Side-chain changes in a nanobody designed against acylphosphatase

A tryptophan, its broad indole ring presented by a helix, is the most distinctive residue of this site on an acylphosphatase from Eubacteriales. The binder was a nanobody, and both chains are numbered sequentially, not by an antibody scheme. All structures and binding effects described here were computed, and only experiments could confirm them.

Target sequence: MHMPNDIVRYYISFKGRVQGVGFRWRAQTIAHDLGLTGWVRNEYDGSVVMELQGPIVKIYQLIDTLEGDRWIRIEEKYMREIPVEPHETQFRVTG

Starting nanobody sequence: EVQLVESGGGLVQPGGSLRLSCAASGRTSGIHAMGWFRQAPGQEREFVALIYWSDGNTDYSDSAKGRFTISRDNAKNTVYLQMNSLKPEDTGVYFCAAGVLILTSRTYWGQGTQVTVSS

Here is the predicted structure of the unmutated complex.
């Protein structure tokens, strides 16, 4: 159970029309504006994966914004909570 | 403020090549990525290619993969789009974009350069 401003970290896998549509640029931009940290990368199977850390309410705001994007079509999403990285300060595109 | 100046557009026959340039000036220290978008008449502006400043990682649309190459010249804050095997479907105005992450995110756009592919 998490309070709205609790700092959490998720591993997230996105499938659908998610590569070649500016997904990683959008994710980095939104994460920066919301103060979220982590990373995002393309996978060889056509999916995009990320680790995303910050206030749980802001994490869901990022996901909602990506789902509303005109060019991105998320057809499947898998999320798993993972341990927080207490010294992380940026959201990076890693691959 | 970041200013972007595109060049290199023109008229070319199908199968031909063009090289677009985009020079960034002004407060460029916060640029995290630059790239190209295009817009055909009556269509929405669509993603073509991006290059990330931190590691040079690139991203291409499906229509650009294998035909277009984005590159950068760090010394000049300039990105290039090499377009090969051009098709009539590539016709449109090509816009340079720069993403800046300082306090809030900002996207800056150039005025665009026309690319026309016709026989």
């Amino acid at each position: 159970m998490h309070m709205p401003n609790d700092i959490v970290r998720y591993y997230i896998s996105f499938k659908g029309r998610v590569q070649g549509v500016g997904f990683r640029w959008r994710a980095q931009t939104i994460a920066h504006d919301l103060g979220l940290t982590g990373w995002v990368r393309n996978e060889y199977d056509g999916s995009v994966v990320m680790e995303l850390q910050g206030p749980i309410v802001k994490i869901y705001q990022l996901i909602d914004t990506l789902e509303g994007d005109r060019w991105i079509r998320i057809e499947e999403k898998y999320m798993r909570e993972i341990p927080v990285e207490p010294h992380e300060t940026q959201f990076r595109v890693t691959g | 403020e970041v200013q972007l100046v595109e060049s290199g557009g023109g008229l070319v026959q199908p199968g031909g090549s063009l090289r677009l340039s985009c020079a960034a000036s002004g407060r460029t220290s916060g640029i995290h990525a630059m790239g190209w978008f295009r817009q055909a008449p009556g269509q929405e502006r669509e993603f073509v290619a991006l290059i990330y400043w931190s590691d040079g990682n690139t991203d291409y649309s499906d229509s650009a993969k294998g035909r277009f190459t984005i590159s950068r010249d760090n010394a000049k804050n300039t990105v290039y789009l090499q377009m090969n095997s051009l098709k009539p479907e590539d016709t449109g105005v090509y816009f340079c974009a720069a993403g800046v992450l300082i306090l809030t995110s900002r996207t800056y756009w150039g005025q665009g350069t026309q690319v026309t592919v016709s026989s």

In the starting model, binder Ala33, Leu50 and Tyr52 lay against that tryptophan, Trp25. Binder Asp59 paired with target Arg24, and the CDR3 loop reached target Gln28, Thr29, His32 and Asp33. Each trial changed the binder and was compared with the working design, the best one so far.

Trial 1 changed tyrosine 52 to arginine, glycine 99 to tyrosine and leucine 103 to glutamine, and predicted binding was much weaker. Tyr52, in CDR2, had rested on target Trp25 and Val93 and hydrogen-bonded to the Trp25 backbone, whereas the two CDR3 residues only grazed the target. The variant could not be placed reliably. Replacing a ring with a positive charge near target Arg24 may have contributed.

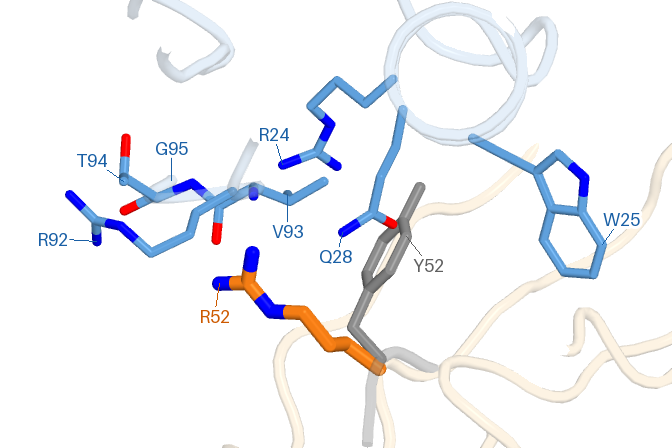
Tyrosine 52 to arginine, overlaid on the earlier pose near target Arg24, Trp25 and Val93, with the old side chain gray, the new one orange and target residues blue. Only one of the repeated predictions is pictured each time, with dashes for its possible hydrogen bonds; the description keeps to bonds found in a majority of the models.

Trial 2 combined tyrosine 52 to histidine, threonine 58 to arginine and threonine 107 to lysine, and was expected to reduce affinity sharply. The backbone of binder Thr58 had bonded to target Arg24, and Thr107 had lightly touched target Trp25. No dependable pose emerged. Either the smaller, more polar ring or the added positive charges could have been responsible.

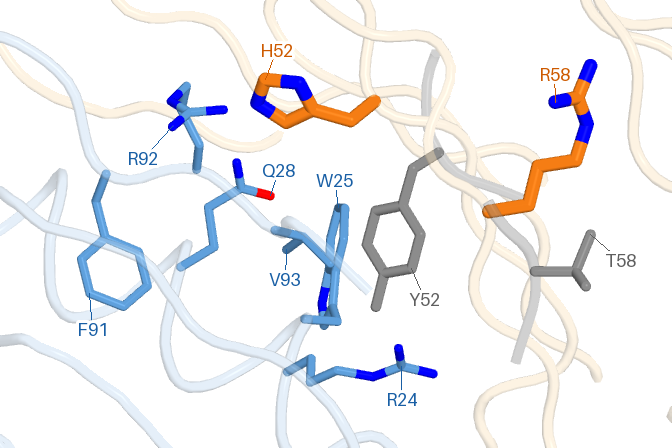
Tyrosine 52 to histidine and threonine 58 to arginine, with target Arg24, Trp25 and Val93.

In trial 3, leucine 101 to glutamine gave weaker predicted binding. This CDR3 leucine had packed against target Gln28 and His32, and with glutamine the binder's placement became uncertain. The contact probably depended on nonpolar surface, even though both partners were polar residues.

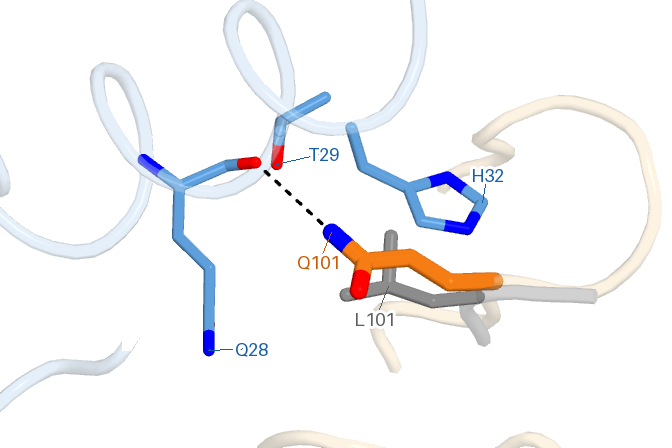
Leucine 101 to glutamine beside target Gln28, Thr29 and His32.

The trial 4 variant, with alanine 98 to arginine and glycine 99 to lysine, was expected to be a weaker binder. Both original CDR3 residues had just brushed target Trp25, and no reliable complex was obtained. Two long, charged side chains may have been hard to accommodate beside the indole.

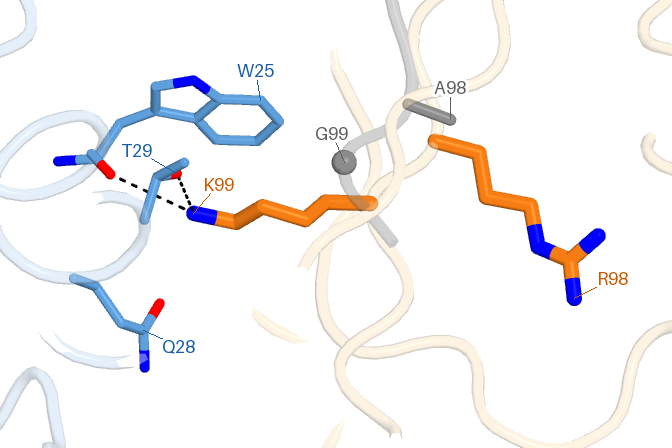
Alanine 98 to arginine and glycine 99 to lysine near target Trp25, Gln28 and Thr29.

Trial 5 changed alanine 33 to glycine, tyrosine 52 to phenylalanine and leucine 101 to methionine, leaving predicted binding about the same. Binder Gly33 gave up most of the contact with target Trp25. Phe52 lacked the hydroxyl and its hydrogen bond but packed on target Arg24, Trp25 and Val93, while Met101 kept the leucine's partners. Preserving aromatic and nonpolar character appeared sufficient, and the starting sequence remained the working design.

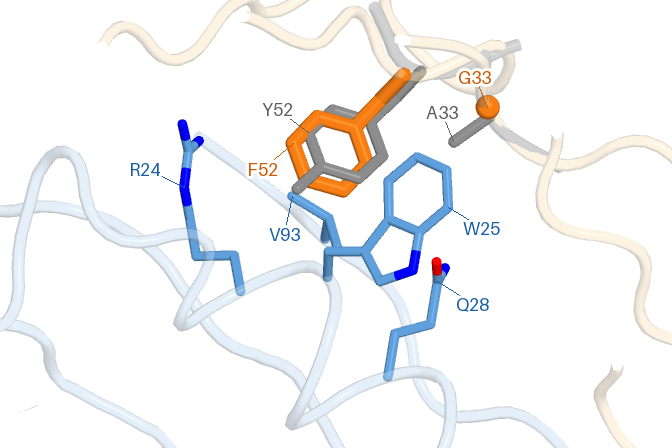
Tyrosine 52 to phenylalanine and alanine 33 to glycine around target Arg24, Trp25 and Val93.

Aspartate 59 to valine, in trial 6, was expected to reduce affinity greatly. The CDR2 aspartate had lain against target Arg24 and formed a salt bridge with it. Valine cannot make that charge pair, and the variant had no well-defined pose, suggesting that the salt bridge anchored the binder.

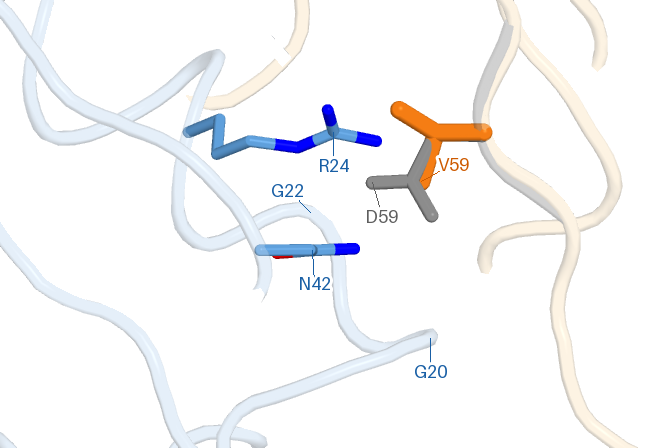
Aspartate 59 to valine, overlaid on the earlier pose near target Gly20, Gly22 and Arg24.

With alanine 33 to valine and tyrosine 52 to isoleucine in trial 7, predicted binding was weaker. Both original residues had packed on target Trp25, and the new complex was uncertain. Branched aliphatic side chains may fit the flat indole less well than a methyl group and a ring did.

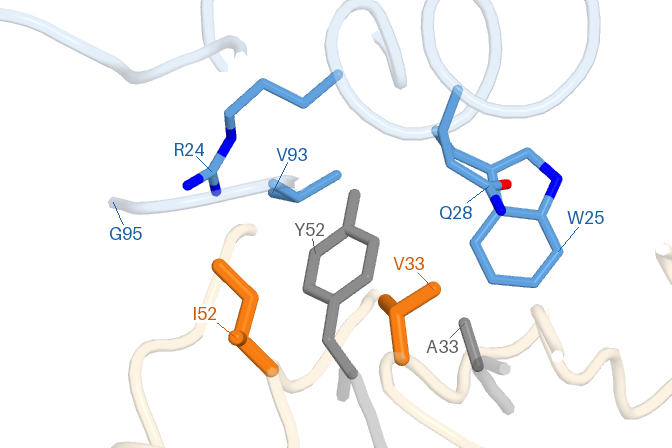
Alanine 33 to valine and tyrosine 52 to isoleucine near target Trp25, Gln28 and Val93.

Trial 8, threonine 107 to tyrosine, produced what was expected to be a much weaker binder. The CDR3 threonine had made only glancing contact with target Trp25, yet the tyrosine variant could not be positioned with confidence. There may have been too little room for a rigid ring.

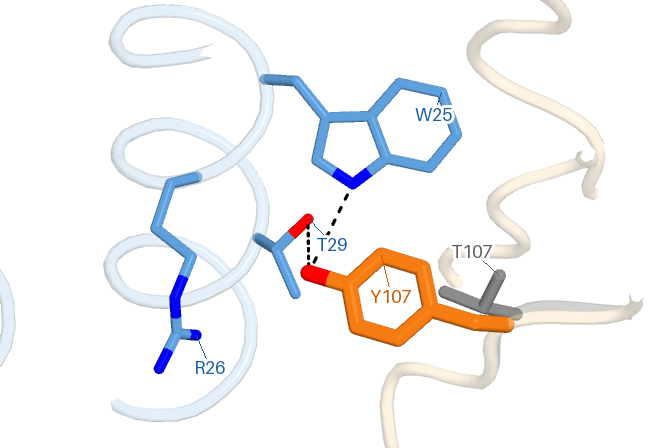
Threonine 107 to tyrosine beside target Trp25, Arg26 and Thr29.

Trial 9 brought together alanine 33 to serine, glycine 99 to lysine and serine 105 to glycine, and predicted binding was far weaker. Binder Ser105 had touched target Thr29 and bonded to Asp33 through both backbone and side chain. No reliable pose remained. Losing that hydroxyl and adding polar groups beside target Trp25 were both plausible causes.

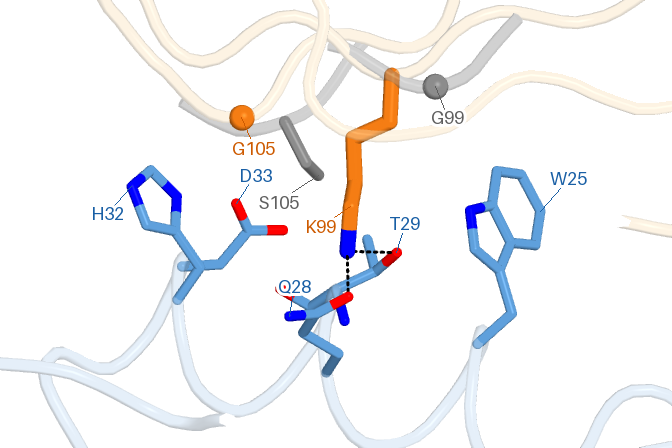
Glycine 99 to lysine and serine 105 to glycine, with target Trp25, Thr29 and Asp33.

In trial 10, serine 105 to asparagine was expected to reduce affinity. Asparagine can also donate hydrogen bonds, but its amide may not have reproduced the serine's short link to target Asp33. The binder's placement was again doubtful.

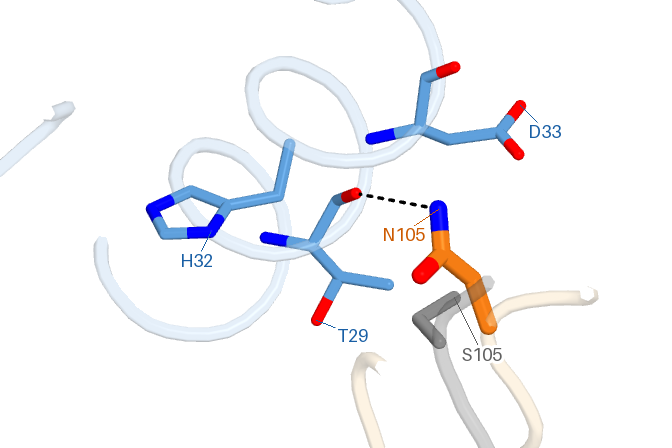
Serine 105 to asparagine near target Thr29, His32 and Asp33.

Alanine 98 to phenylalanine, in trial 11, had little effect on predicted binding and was not kept. The alanine had skimmed target Trp25, but the ring found no consistent partner. Binder Tyr52 also lost its packing on Trp25, and binder Asn57 its contact with target Gly95. The extra bulk was tolerated without adding to the interface.

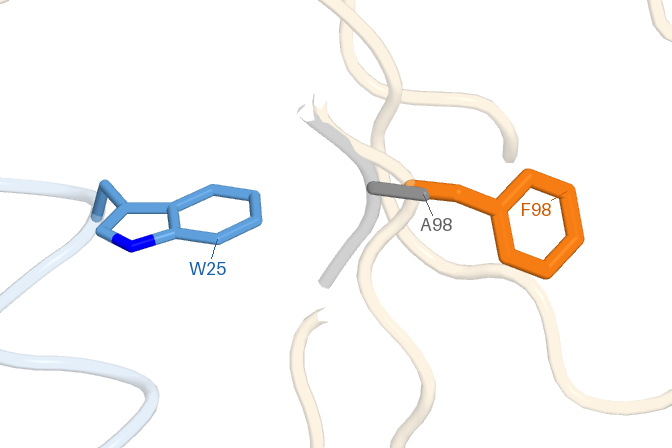
Alanine 98 to phenylalanine, with target Trp25.

Trial 12 changed histidine 32 to asparagine, and predicted binding was stronger. This CDR1 position kept its hydrogen bond to target Gln28 but no longer packed against it. Binder Phe37 and Thr107 now packed on target Trp25, while binder Asn57 lost its packing on target Gly95. The smaller side chain may have let the nanobody settle more closely around the indole. This variant became the working design.

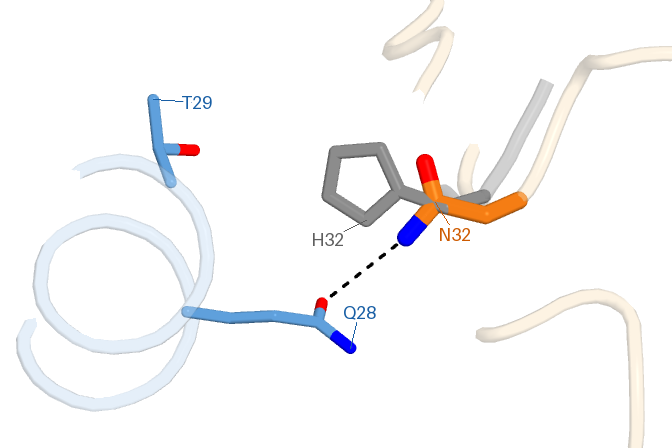
Histidine 32 to asparagine beside target Gln28 and Thr29.

Trial 13 combined asparagine 57 to serine, isoleucine 102 to threonine and leucine 103 to alanine, with predicted binding essentially unchanged. In CDR2, Ser57 replaced several faint contacts with a hydrogen bond to target Arg24. In CDR3, position 102 kept its backbone bond to target His32, whereas position 103 lost its own. Other contacts were gained and lost around CDR2, and the effects may have offset one another. The changes were not retained.

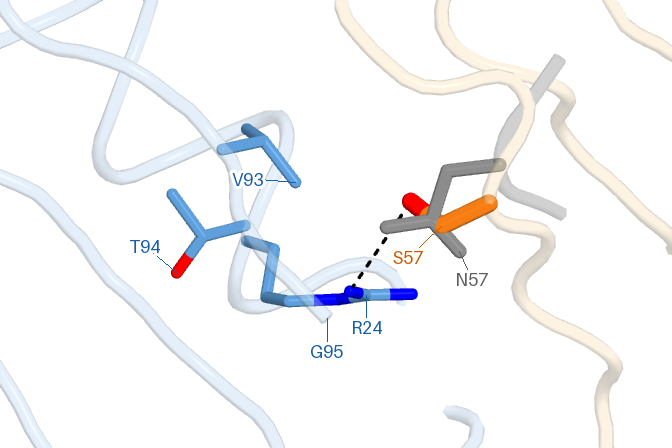
Asparagine 57 to serine near target Arg24, Val93, Thr94 and Gly95.

In trial 14, threonine 58 to valine was expected to leave affinity much as it was. The hydrogen bond to target Arg24 came from the binder's backbone and persisted with valine, so the hydroxyl appeared dispensable. The working design kept its threonine.

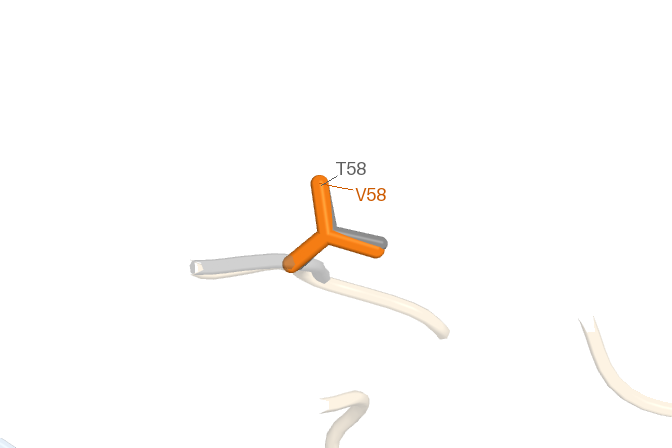
Threonine 58 to valine, with no target residue near enough to be shown.

Trial 15, leucine 103 to glycine with threonine 107 to glutamine, was expected to enhance affinity. Gly103 preserved the backbone bond to target His32, and Gln107 packed on target Trp25 as threonine had. These contacts did not explain the gain, and neither change was tested alone. Both were carried forward.

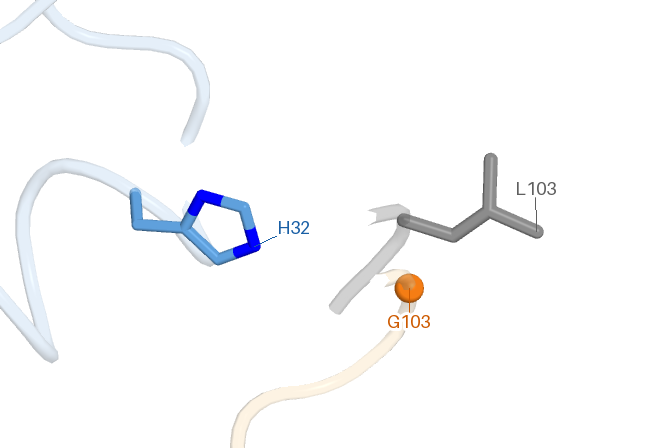
Leucine 103 to glycine beside target His32.

The trial 16 variant, with glycine 56 to aspartate, asparagine 57 to serine and serine 105 to tyrosine, was expected to be a stronger binder. Its pose shifted. Binder Tyr105 gave up the serine's bonds to target Asp33, instead packing on target Gln28 and His32 and bonding to His32 through its backbone. Ser57 bonded to target Arg24, while Asp56 made no lasting contact.

Elsewhere, binder Ala33 gained packing on target Trp25, binder Glu46 paired with target Arg70, and binder Phe47 left target Gly20 and met Trp71. The backbone bonds from binder Arg45 and Thr58 were lost. The tyrosine may have favored this seating, although its effect was not isolated. All three changes entered the working design.

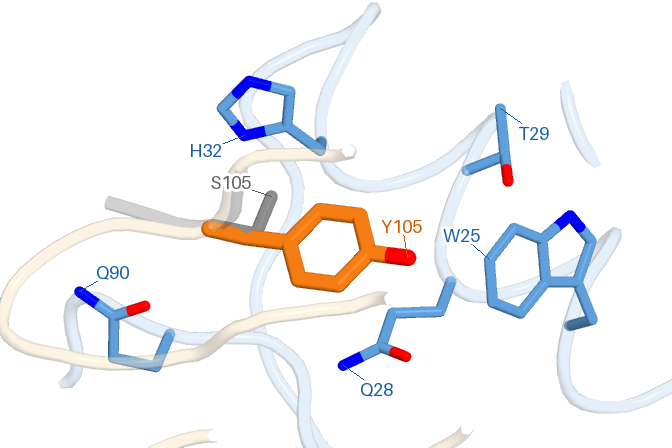
Serine 105 to tyrosine near target Gln28, Thr29 and His32, with the old binder overlaid on the new pose.

Trial 17 changed tyrosine 105 to serine and glutamine 107 to isoleucine, and predicted binding was much weaker. Ser105 returned to target Asp33, and the packing on Gln28 and His32 disappeared. Ile107 still touched target Trp25 but could not make the hydrogen bond to Thr29 that glutamine had formed in the working design. The pose moved back toward the earlier arrangement, undoing the gains at binder Ala33, Glu46 and Phe47. One or both of the replaced residues probably stabilized the newer pose.

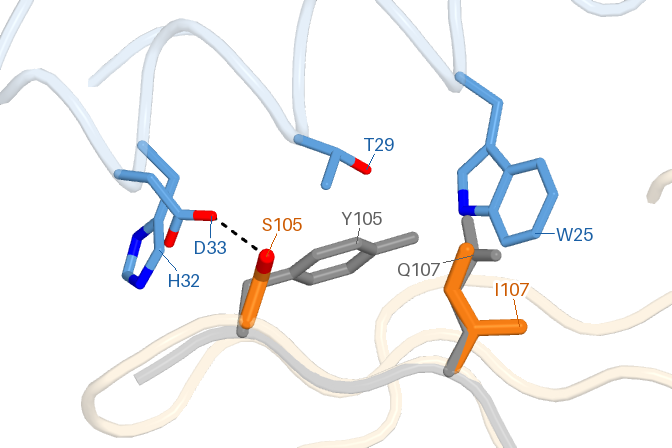
Tyrosine 105 to serine and glutamine 107 to isoleucine near target Trp25, Thr29, His32 and Asp33, with the old binder overlaid on the new pose.

Trial 18 combined aspartate 55 to tyrosine, aspartate 59 to threonine and glutamine 107 to isoleucine, and was expected to reduce affinity severely. Both binder aspartates had formed salt bridges with target Arg24, and Asp59 had also bonded to the backbone of target Gly20 and Gly22. The variant had no trustworthy pose. Removing both charges probably mattered, but the lost glutamine bond to target Thr29 may also have contributed.

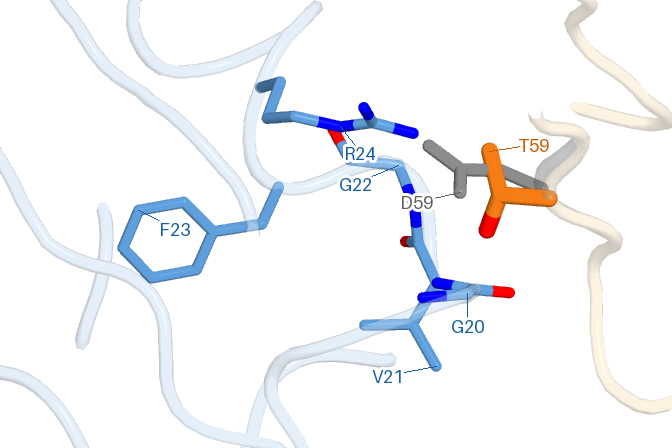
Aspartate 59 to threonine, overlaid on the earlier pose near target Gly20, Val21, Gly22 and Arg24.

The best design overall came from trial 16 and carried Asn32, Asp56, Ser57, Gly103, Tyr105 and Gln107. Its interface was modelled with confidence, and its predicted binding was much stronger than that of the starting nanobody.

Final nanobody sequence: EVQLVESGGGLVQPGGSLRLSCAASGRTSGINAMGWFRQAPGQEREFVALIYWSDDSTDYSDSAKGRFTISRDNAKNTVYLQMNSLKPEDTGVYFCAAGVLIGTYRQYWGQGTQVTVSS

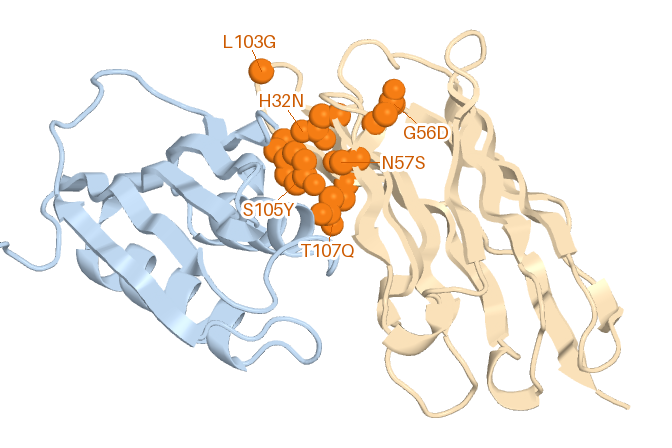
The final complex, with the target pale blue, the binder pale orange and side chains that differ from the start shown as orange spheres.

The predictions favored a binder that enclosed target Trp25 and met target Arg24 with negative charge. Binder Ala33, Phe37, Leu50, Ala97 and Gln107 surrounded the indole, with tyrosine or phenylalanine preferred nearby at position 52. Binder Asp59, supported by Asp55 and Ser57, held the arginine. Along the target helix, the favored side chains were a small amide at binder position 32 for Gln28, a flexible amide at 107 for Thr29, and tyrosine at 105 against Gln28 and His32, the last two supported only by combined changes. Position 101 suited a nonpolar residue, which finally rested on target Gln90 and Arg92. Framework contacts with target Arg17, Arg70 and Trp71 completed the interface but were never varied.

The predictions argued most directly against removing the charge at binder position 59, or introducing tyrosine at 107, glutamine at 101 or asparagine at 105. Isoleucine at 107, large residues at 99 and added positive charges appeared only in combinations, but every such variant was expected to be a weaker binder.